Q: What are the starting sequences?

A: The target is a SAV-6107-like HEPN domain-containing protein from Actinomycetes, possibly a single domain of it: MSATAVLDLLDRSRESLIDARHETTVDRRYQIAHLAALRAGAAVLAARSRPSARVRGMVTVWDLVPALAPELAEWSAVFARCASRRGRVSAREADDLLRDAERFLELVAHSLTR

The binder is an antibody Fv, numbered sequentially along each chain: VH: QVQLTESGPGLVAPSQSLSITCTVSGFSLTSYSVHWVRQPPGKGLEWLVVIWGIGLTDYNSALKSRLSISKDNSKSQVFLKMNSLQTDDTAMYYCARGYVMDYWGQGTTLTVSS VL: DIELTQSPATLSVTPGDSVSLSCRASQSVSSRLHWYQQKSHESPRLLIKYADELESGIPSRFSGSGSGTDFTLSINSVETEDFGMYFCQQASGYPYTFGGGTKLEIK

This is the structural model for those sequences.
């Protein structure tokens, strides 16, 4: 069950990266790239969260990843910045996020192998 | 207290190999990436390589054929090896922590001279 | 490689002056530009990340601005401890690259 959920989230992350590559609207490309990263982060949660663990207060994927996958913790900070992003996004900024999300999915896949 | 300390041979003959070590404290190598950056005398900084927390690497492609990075997480050590040294490899070599390189070591000087 | 051009190469000022240092990229780096200070015989110190975010522990007299290709580091009322080299660094494309630096020196 959790193995199926993990693989599904990784597959959805890959699909989001493909969608973002073909998206011509800059703001949408940025949003879809961030969604791809979120889905990869959610796969970490699905693979490593305790079923009975209680979460206190309002938390995001990026709040939880550091404890569950310390090897990915610095990437949580990278993507947490996306949630607080101000103003309009440039094409280069969207493309930079897409490259970060692609690399992050690779790192997540390596971290979860086995 | 975050610290990084580089150590190396100081003086090496041309065509030989460089082996330098970055010893870290105050953080875990599983949680943070480490970069190597060099600075030739009186010149600017040149980025060489990063090793991520999970052990994956990204190299400056201009130097990739001569560079190798590895680490021992349990000893808190990162290792840089560079082959086929030339006189223009003379520089101060730094290690630096994290995606945005927020902490740097003091550096170790390498002189390549016949 | 993305080339970063810093100007001026040297800036001579009196403590208390306000200054601006320029960094221009050969192509857009969006906001993926960081600023470092390097004093004589010291390692680099991160000042500003992502063009305009002040690093924790850095005095508020430092600020950054710009996006794309043109970036500025500003120092409001230079103090004697501020003299040294300043480098910009882009993290938008591999290899990460640094500018040639601006030397801030006492007049």
């Amino acid at each position: 069950m959790s193995a199926t959920a993990v693989l599904d989230l990784l597959d959805r992350s890959r699909e989001s990266l493909i969608d973002a590559r073909h998206e011509t609207t800059v703001d949408r490309r940025y949003q879809i790239a961030h969604l791809a990263a979120l889905r990869a982060g959610a796969a970490v949660l699905a693979a490593r969260s305790r079923p009975s663990a209680r979460v206190r207060g309002m938390v995001t994927v990026w709040d939880l990843v550091p404890a569950l996958a310390p090897e990915l913790a610095e990437w949580s900070a990278v993507f947490a910045r996306c949630a607080s992003r101000r103003g309009r996004v440039s094409a280069r900024e969207a493309d930079d996020l897409l490259r970060d999300a692609e690399r992050f999915l690779e790192l997540v896949a390596h971290s979860l192998t086995r | 207290q975050v610290q990084l300390t580089e150590s190396g041979p100081g003086l090496v003959a041309p065509s030989q190999s460089l082996s330098i070590t970055c010893t870290v404290s105050g953080f875990s190598l599983t949680s943070y990436s480490v970069h190597w950056v060099r600075q030739p005398p009186g010149k600017g900084l040149e980025w060489l390589v990063v090793i991520w927390g999970i052990g994956l690497t990204d190299y400056n492609s201009a130097l990739k054929s001569r560079l190798s990075i590895s680490k021992d997480n349990s000893k808190s050590q990162v290792f840089l090896k560079m082959n086929s040294l030339q006189t223009d490899d003379t520089a101060m070599y730094y290690c630096a922590r994290g995606y945005v390189m927020d902490y740097w070591g003091q550096g170790t000087t390498l002189t390549v001279s016949s | 490689d993305i080339e970063l051009t810093q100007s001026p190469a040297t800036l001579s000022v009196t403590p208390g002056d306000s200054v601006s240092l320029s960094c221009r990229a050969s192509q857009s780096v969006s906001s993926r530009l960081h600023w470092y200070q390097q004093k004589s015989h010291e390692s680099p110190r991160l000042l500003i990340k992502y063009a305009d975010e002040l690093e924790s522990g850095i005095p508020s007299r430092f600020s950054g601005s710009g996006s794309g290709t043109d970036f500025t580091l500003s120092i409001n009322s230079v103090e004697t401890e501020d003299f040294g080299m300043y480098f910009c660094q882009q993290a938008s494309g591999y290899p990460y690259t640094f500018g040639g630096g601006t030397k801030l020196e006492i007049k």

All structures and binding effects here are model predictions, not experimental findings.

Q: Where does the antibody sit?

A: On a mostly helical surface. The heavy-chain loops meet target E74, W75, V78 and the stretch from D100 to H110. The light-chain loops face charged target residues, including R81, R92, D96 and D100. From here on, residues without a chain label are the target's.

Q: What does heavy-chain T30I with light-chain G93L do?

A: The pair ranks better than the start and becomes the running best. In CDR-H1, threonine only grazes P70 and E71, whereas isoleucine rests against both. In CDR-L3, leucine reaches R99, while glycine merely brushes R92. Added nonpolar contact plausibly helps, though neither substitution can be credited alone.

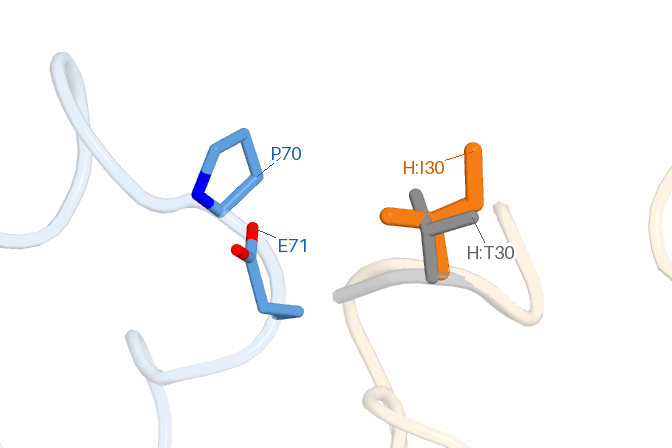
Heavy-chain T30I near P70 and E71, with the old side chain gray, the new one orange and target residues blue. In every panel, a dashed line is a polar contact in that particular model; a bond that most other predictions lack is treated as absent in the text.

Q: And light-chain Y96R, in CDR-L3?

A: Predicted affinity increases greatly, and the substitution is kept. Neither tyrosine nor arginine makes steady contact with the target. Heavy-chain W52 gains contact with E74, and light-chain S92 loses a hydrogen bond to R92. These shifts do not explain so large a gain, which may be indirect.

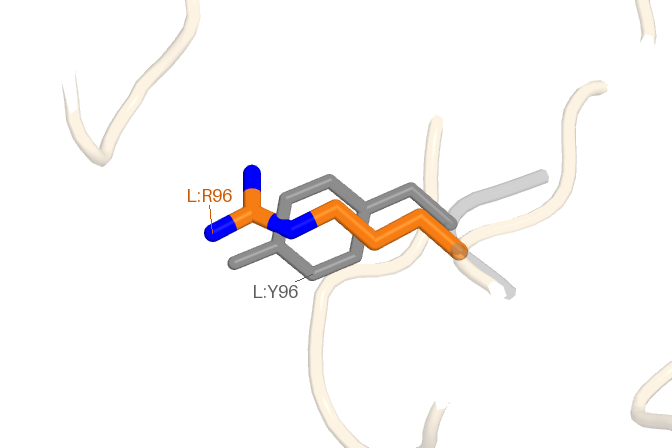
Light-chain Y96R, with no target residue close enough to draw.

Q: What about light-chain Q27Y, in CDR-L1?

A: It ranks far worse than the running best and is dropped. Glutamine hydrogen-bonds to R92, which tyrosine hardly reaches. A flexible amide probably suits that arginine better than a rigid ring, and a new contact between heavy-chain I54 and R114 does not compensate.

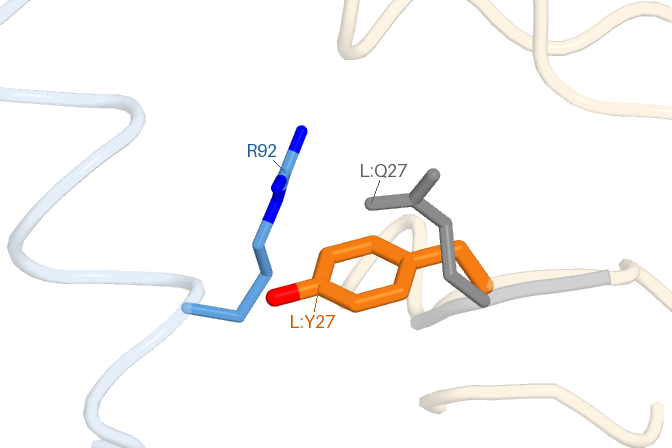
Light-chain Q27Y beside R92.

Q: How does heavy-chain S31I with light-chain R32N fare?

A: The predicted effect is negative, so neither is kept. Isoleucine adds contact with P70, but neighboring heavy-chain I30 loses its own. In CDR-L1, arginine forms salt bridges with D96 and D100, while the shorter, neutral asparagine only hydrogen-bonds to D96. Lost charge pairing is a likely cause, though this step does not isolate it.

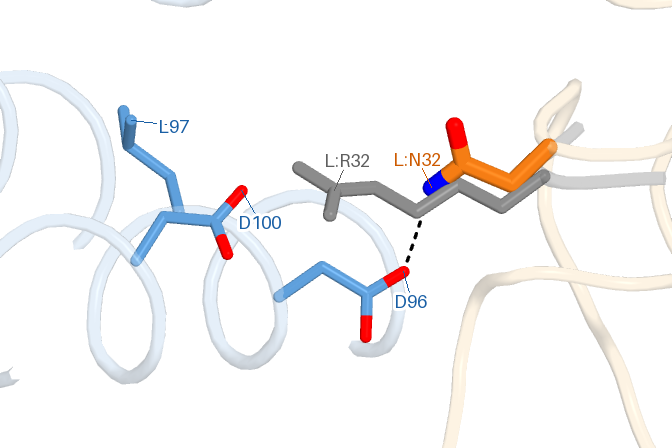
Light-chain R32N with D96, L97 and D100.

Q: What happens with heavy-chain I54V, in CDR-H2?

A: This ranks better and joins the running best. Isoleucine lies against E71, H110 and S111. Valine gives up S111, gains L72 and L107, and makes a backbone hydrogen bond to H110. Being smaller apparently lets it settle closer to the hydrophobic leucines.

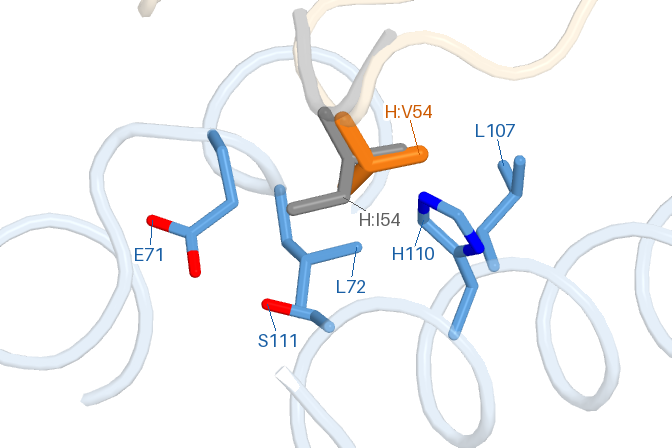
Heavy-chain I54V among E71, L72, L107, H110 and S111.

Q: And light-chain Y50W/E53H, in CDR-L2?

A: The ranking is about the same, so the running best stands. Tryptophan lies against R81 as tyrosine does, while histidine gives up glutamate's salt bridge to it. Either that bridge matters little or other changes, such as light-chain S92 regaining its bond to R92, offset it.

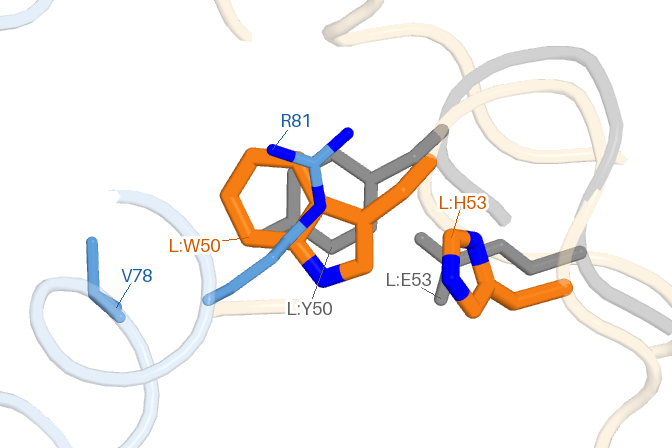
Light-chain Y50W/E53H near V78 and R81.

Q: What does light-chain V29F/S92D do?

A: Predicted affinity decreases, and the pair is set aside. Phenylalanine, like valine, only skims R92 and D96. Serine hydrogen-bonds to D96, whereas aspartate bridges to R99 but puts negative charge beside D96. Heavy-chain Y99 also loses its contacts with W75 and D100. Repulsion may outweigh the new salt bridge, although the bulky phenylalanine could also be responsible.

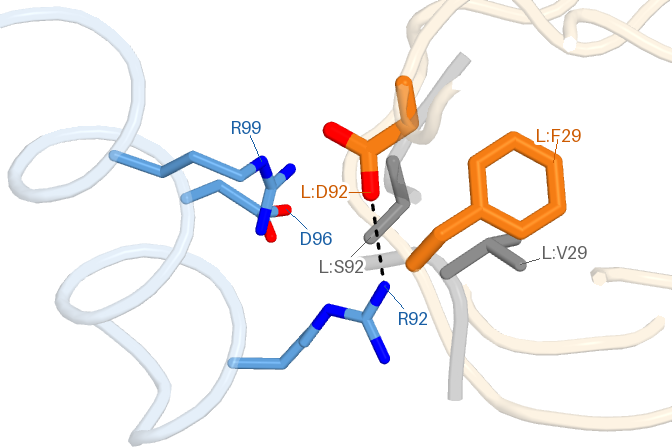
Light-chain V29F/S92D with R92, D96 and R99.

Q: How about heavy-chain T57A/Y99M?

A: The predicted effect is roughly neutral, and neither is adopted. In CDR-H2, alanine keeps threonine's hydrogen bond to R103, since it comes from the backbone. In CDR-H3, methionine keeps the backbone bond to E74 and still covers W75 and V78. Tyrosine's hydrogen bond to D100 disappears, suggesting it is dispensable.

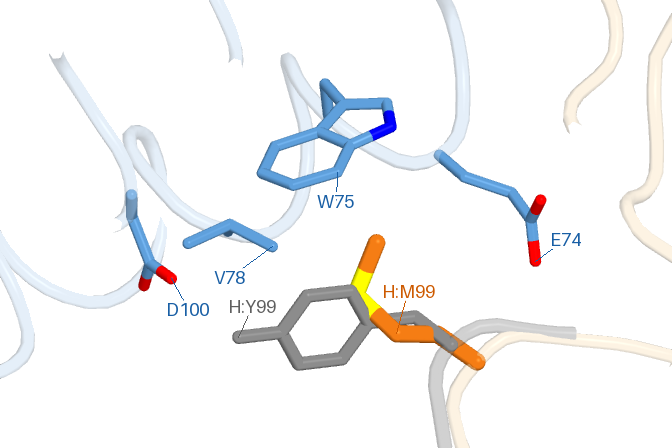
Heavy-chain Y99M with E74, W75, V78 and D100.

Q: What if light-chain E53R reverses the charge there?

A: It ranks level with the running best, which stays unchanged. The salt bridge to R81 gives way to neighboring positive charges. Together with the histidine variant, this suggests the pairing contributes little, perhaps because water screens it.

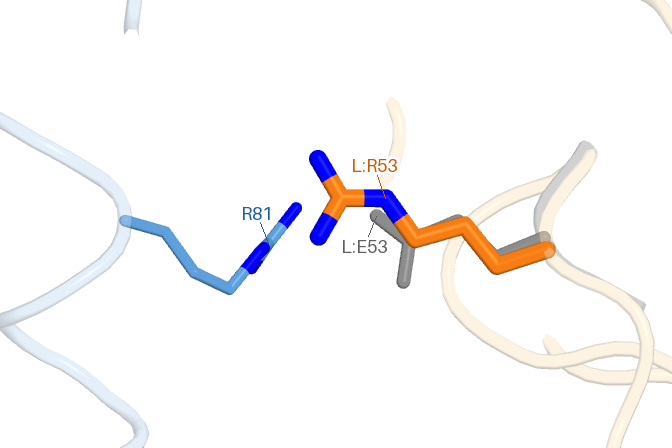
Light-chain E53R beside R81.

Q: And heavy-chain I30P?

A: Predicted affinity hardly changes, and isoleucine stays. Proline makes only glancing contact with P70 and E71, so isoleucine's closer fit seems inessential. That hints that light-chain G93L matters more in the first step, without proving it.

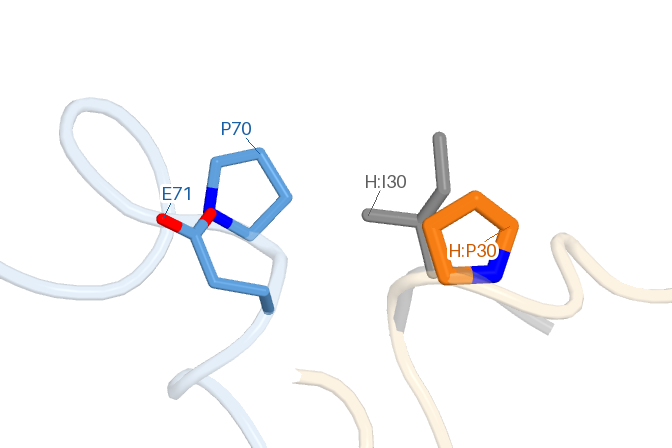
Heavy-chain I30P near P70 and E71.

Q: What comes of light-chain S28D, in CDR-L1?

A: The ranking holds steady, and serine remains. Both residues lie against R92 and hydrogen-bond to it through the backbone. Aspartate forms no salt bridge, so its charge appears to go unused.

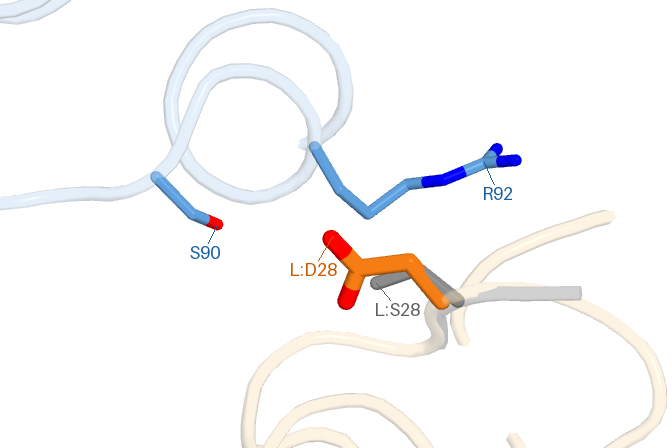
Light-chain S28D near S90 and R92.

Q: What about heavy-chain W52Y/V54F?

A: The predicted effect is strongly negative, and both are discarded. Tyrosine keeps W75 and reaches R103, but loses tryptophan's contacts with E74 and L107. Phenylalanine touches E71, H110 and S111, losing valine's contacts with L72 and L107 and its backbone bond to H110. CDR-H2 seems to fit the hydrophobic patch less closely, though the two effects cannot be separated.

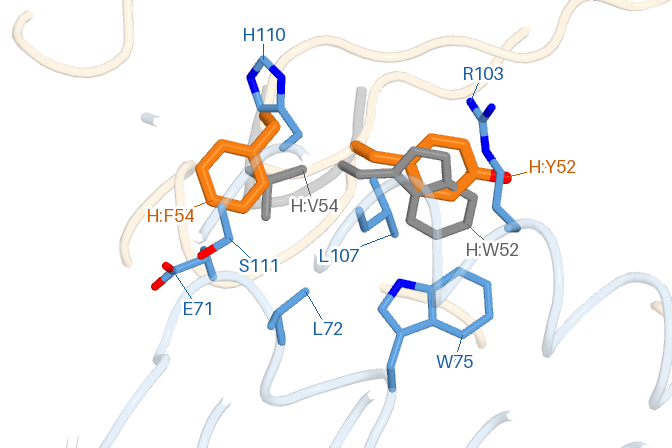
Heavy-chain W52Y/V54F with E71, L72, W75, R103, L107, H110 and S111.

Q: How does heavy-chain Y99P fare?

A: It ranks far worse and is not kept. Proline touches E74 but loses the backbone hydrogen bond to it, along with the contacts to W75, V78 and D100. Proline has no backbone NH to donate and little reach, which probably explains why it cannot stand in as methionine does.

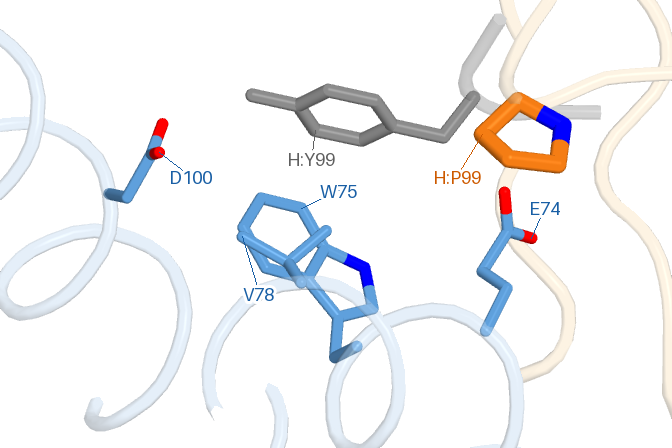
Heavy-chain Y99P with E74, W75, V78 and D100.

Q: And heavy-chain Y99W?

A: Predicted affinity is essentially unchanged, so tyrosine stays. Like methionine, tryptophan keeps the backbone bond to E74 and covers W75 and V78 without bonding to D100. Those shared features look like what this position needs.

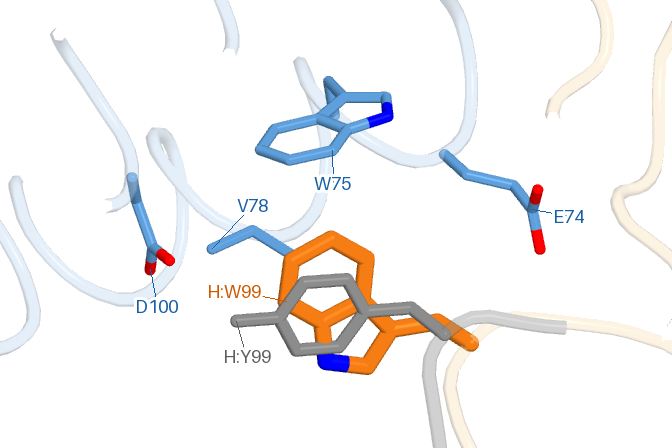
Heavy-chain Y99W with E74, W75, V78 and D100.

Q: What does heavy-chain G98R do, in CDR-H3?

A: The design ranks worse, and glycine is retained. Both residues only brush E74, so arginine gains no salt bridge. Heavy-chain I30 loses contact with P70, and light-chain L93 with R92. The loop may need glycine's small size or flexibility, but the contacts do not settle this.

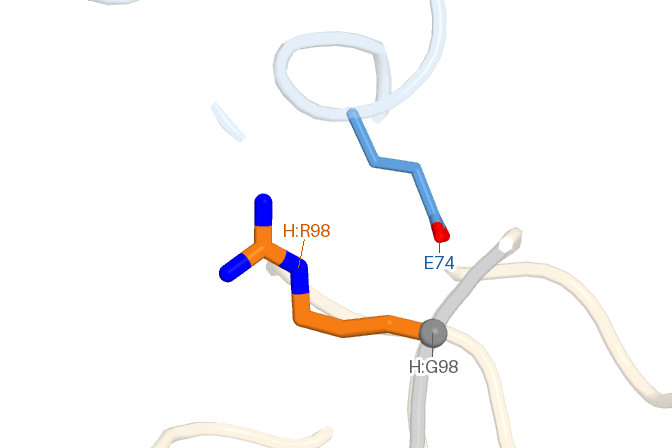
Heavy-chain G98R near E74.

Q: What about heavy-chain V54Y/Y99N?

A: The pair ranks far worse and is rejected. The prediction gives no reliable binding arrangement, so the new contacts are unknown. A ring replaces the valine beside L72 and L107, and a small polar residue replaces the tyrosine over W75 and V78. Either could disrupt the hydrophobic fit.

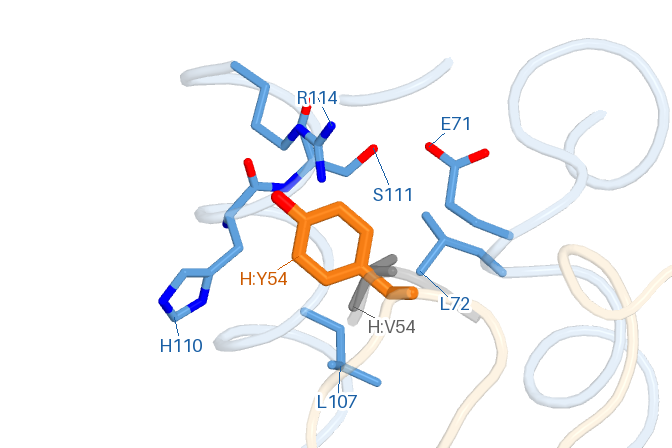
Heavy-chain V54Y with E71, L72, L107, H110, S111 and R114.

Q: And heavy-chain Y32F, in CDR-H1?

A: There is no appreciable predicted effect, and tyrosine remains. Either ring only grazes E74, so the hydroxyl seems to add little.

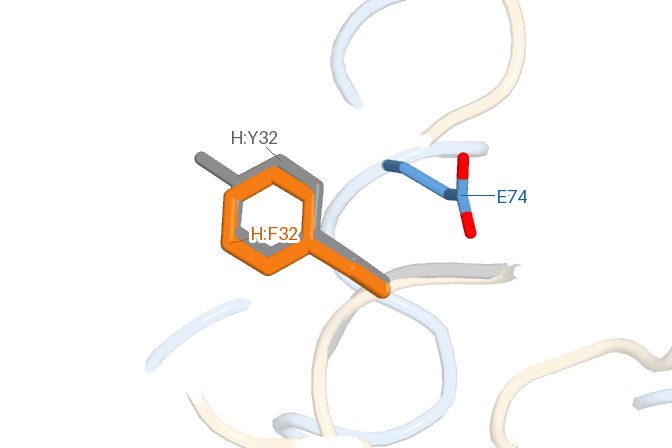
Heavy-chain Y32F near E74.

Q: Which design is best overall?

A: The one carrying heavy-chain T30I/I54V and light-chain G93L/Y96R. It ranks far better than the start, and its interface is predicted with confidence: VH: QVQLTESGPGLVAPSQSLSITCTVSGFSLISYSVHWVRQPPGKGLEWLVVIWGVGLTDYNSALKSRLSISKDNSKSQVFLKMNSLQTDDTAMYYCARGYVMDYWGQGTTLTVSS VL: DIELTQSPATLSVTPGDSVSLSCRASQSVSSRLHWYQQKSHESPRLLIKYADELESGIPSRFSGSGSGTDFTLSINSVETEDFGMYFCQQASLYPRTFGGGTKLEIK

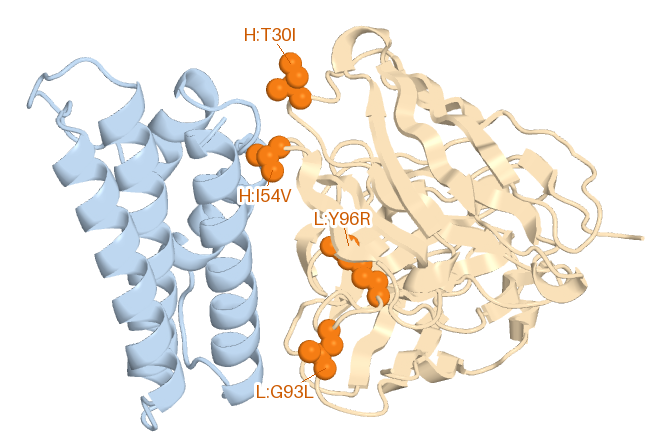
The final complex, with the target pale blue, the binder pale orange and side chains that differ from the start as orange spheres.

Q: What does this target want from a binder?

A: The predictions favor a close hydrophobic fit from the heavy chain: heavy-chain W52 against W75 and L107, a small valine at heavy-chain 54, and a large side chain at heavy-chain 99 that covers W75 and V78 while its backbone bonds to E74. Heavy-chain S33 and D58 bond to E74 and R103 in the best design, but their importance is untested.

On the charged side, the predictions favor light-chain Q27 for R92 and, less certainly, light-chain R32 for D96 and D100, neutral light-chain S92 beside D96, and light-chain L93 against R99. Light-chain R96 brings a large predicted gain without steady target contact. Light-chain 28 and 53 and heavy-chain 30 and 32 tolerate the changes tried.

The predictions argue against proline at heavy-chain 99, arginine at heavy-chain 98 and tyrosine at light-chain 27. Aromatic rings at heavy-chain 54 and negative charge beside D96 also look best avoided, though that evidence comes only from paired substitutions.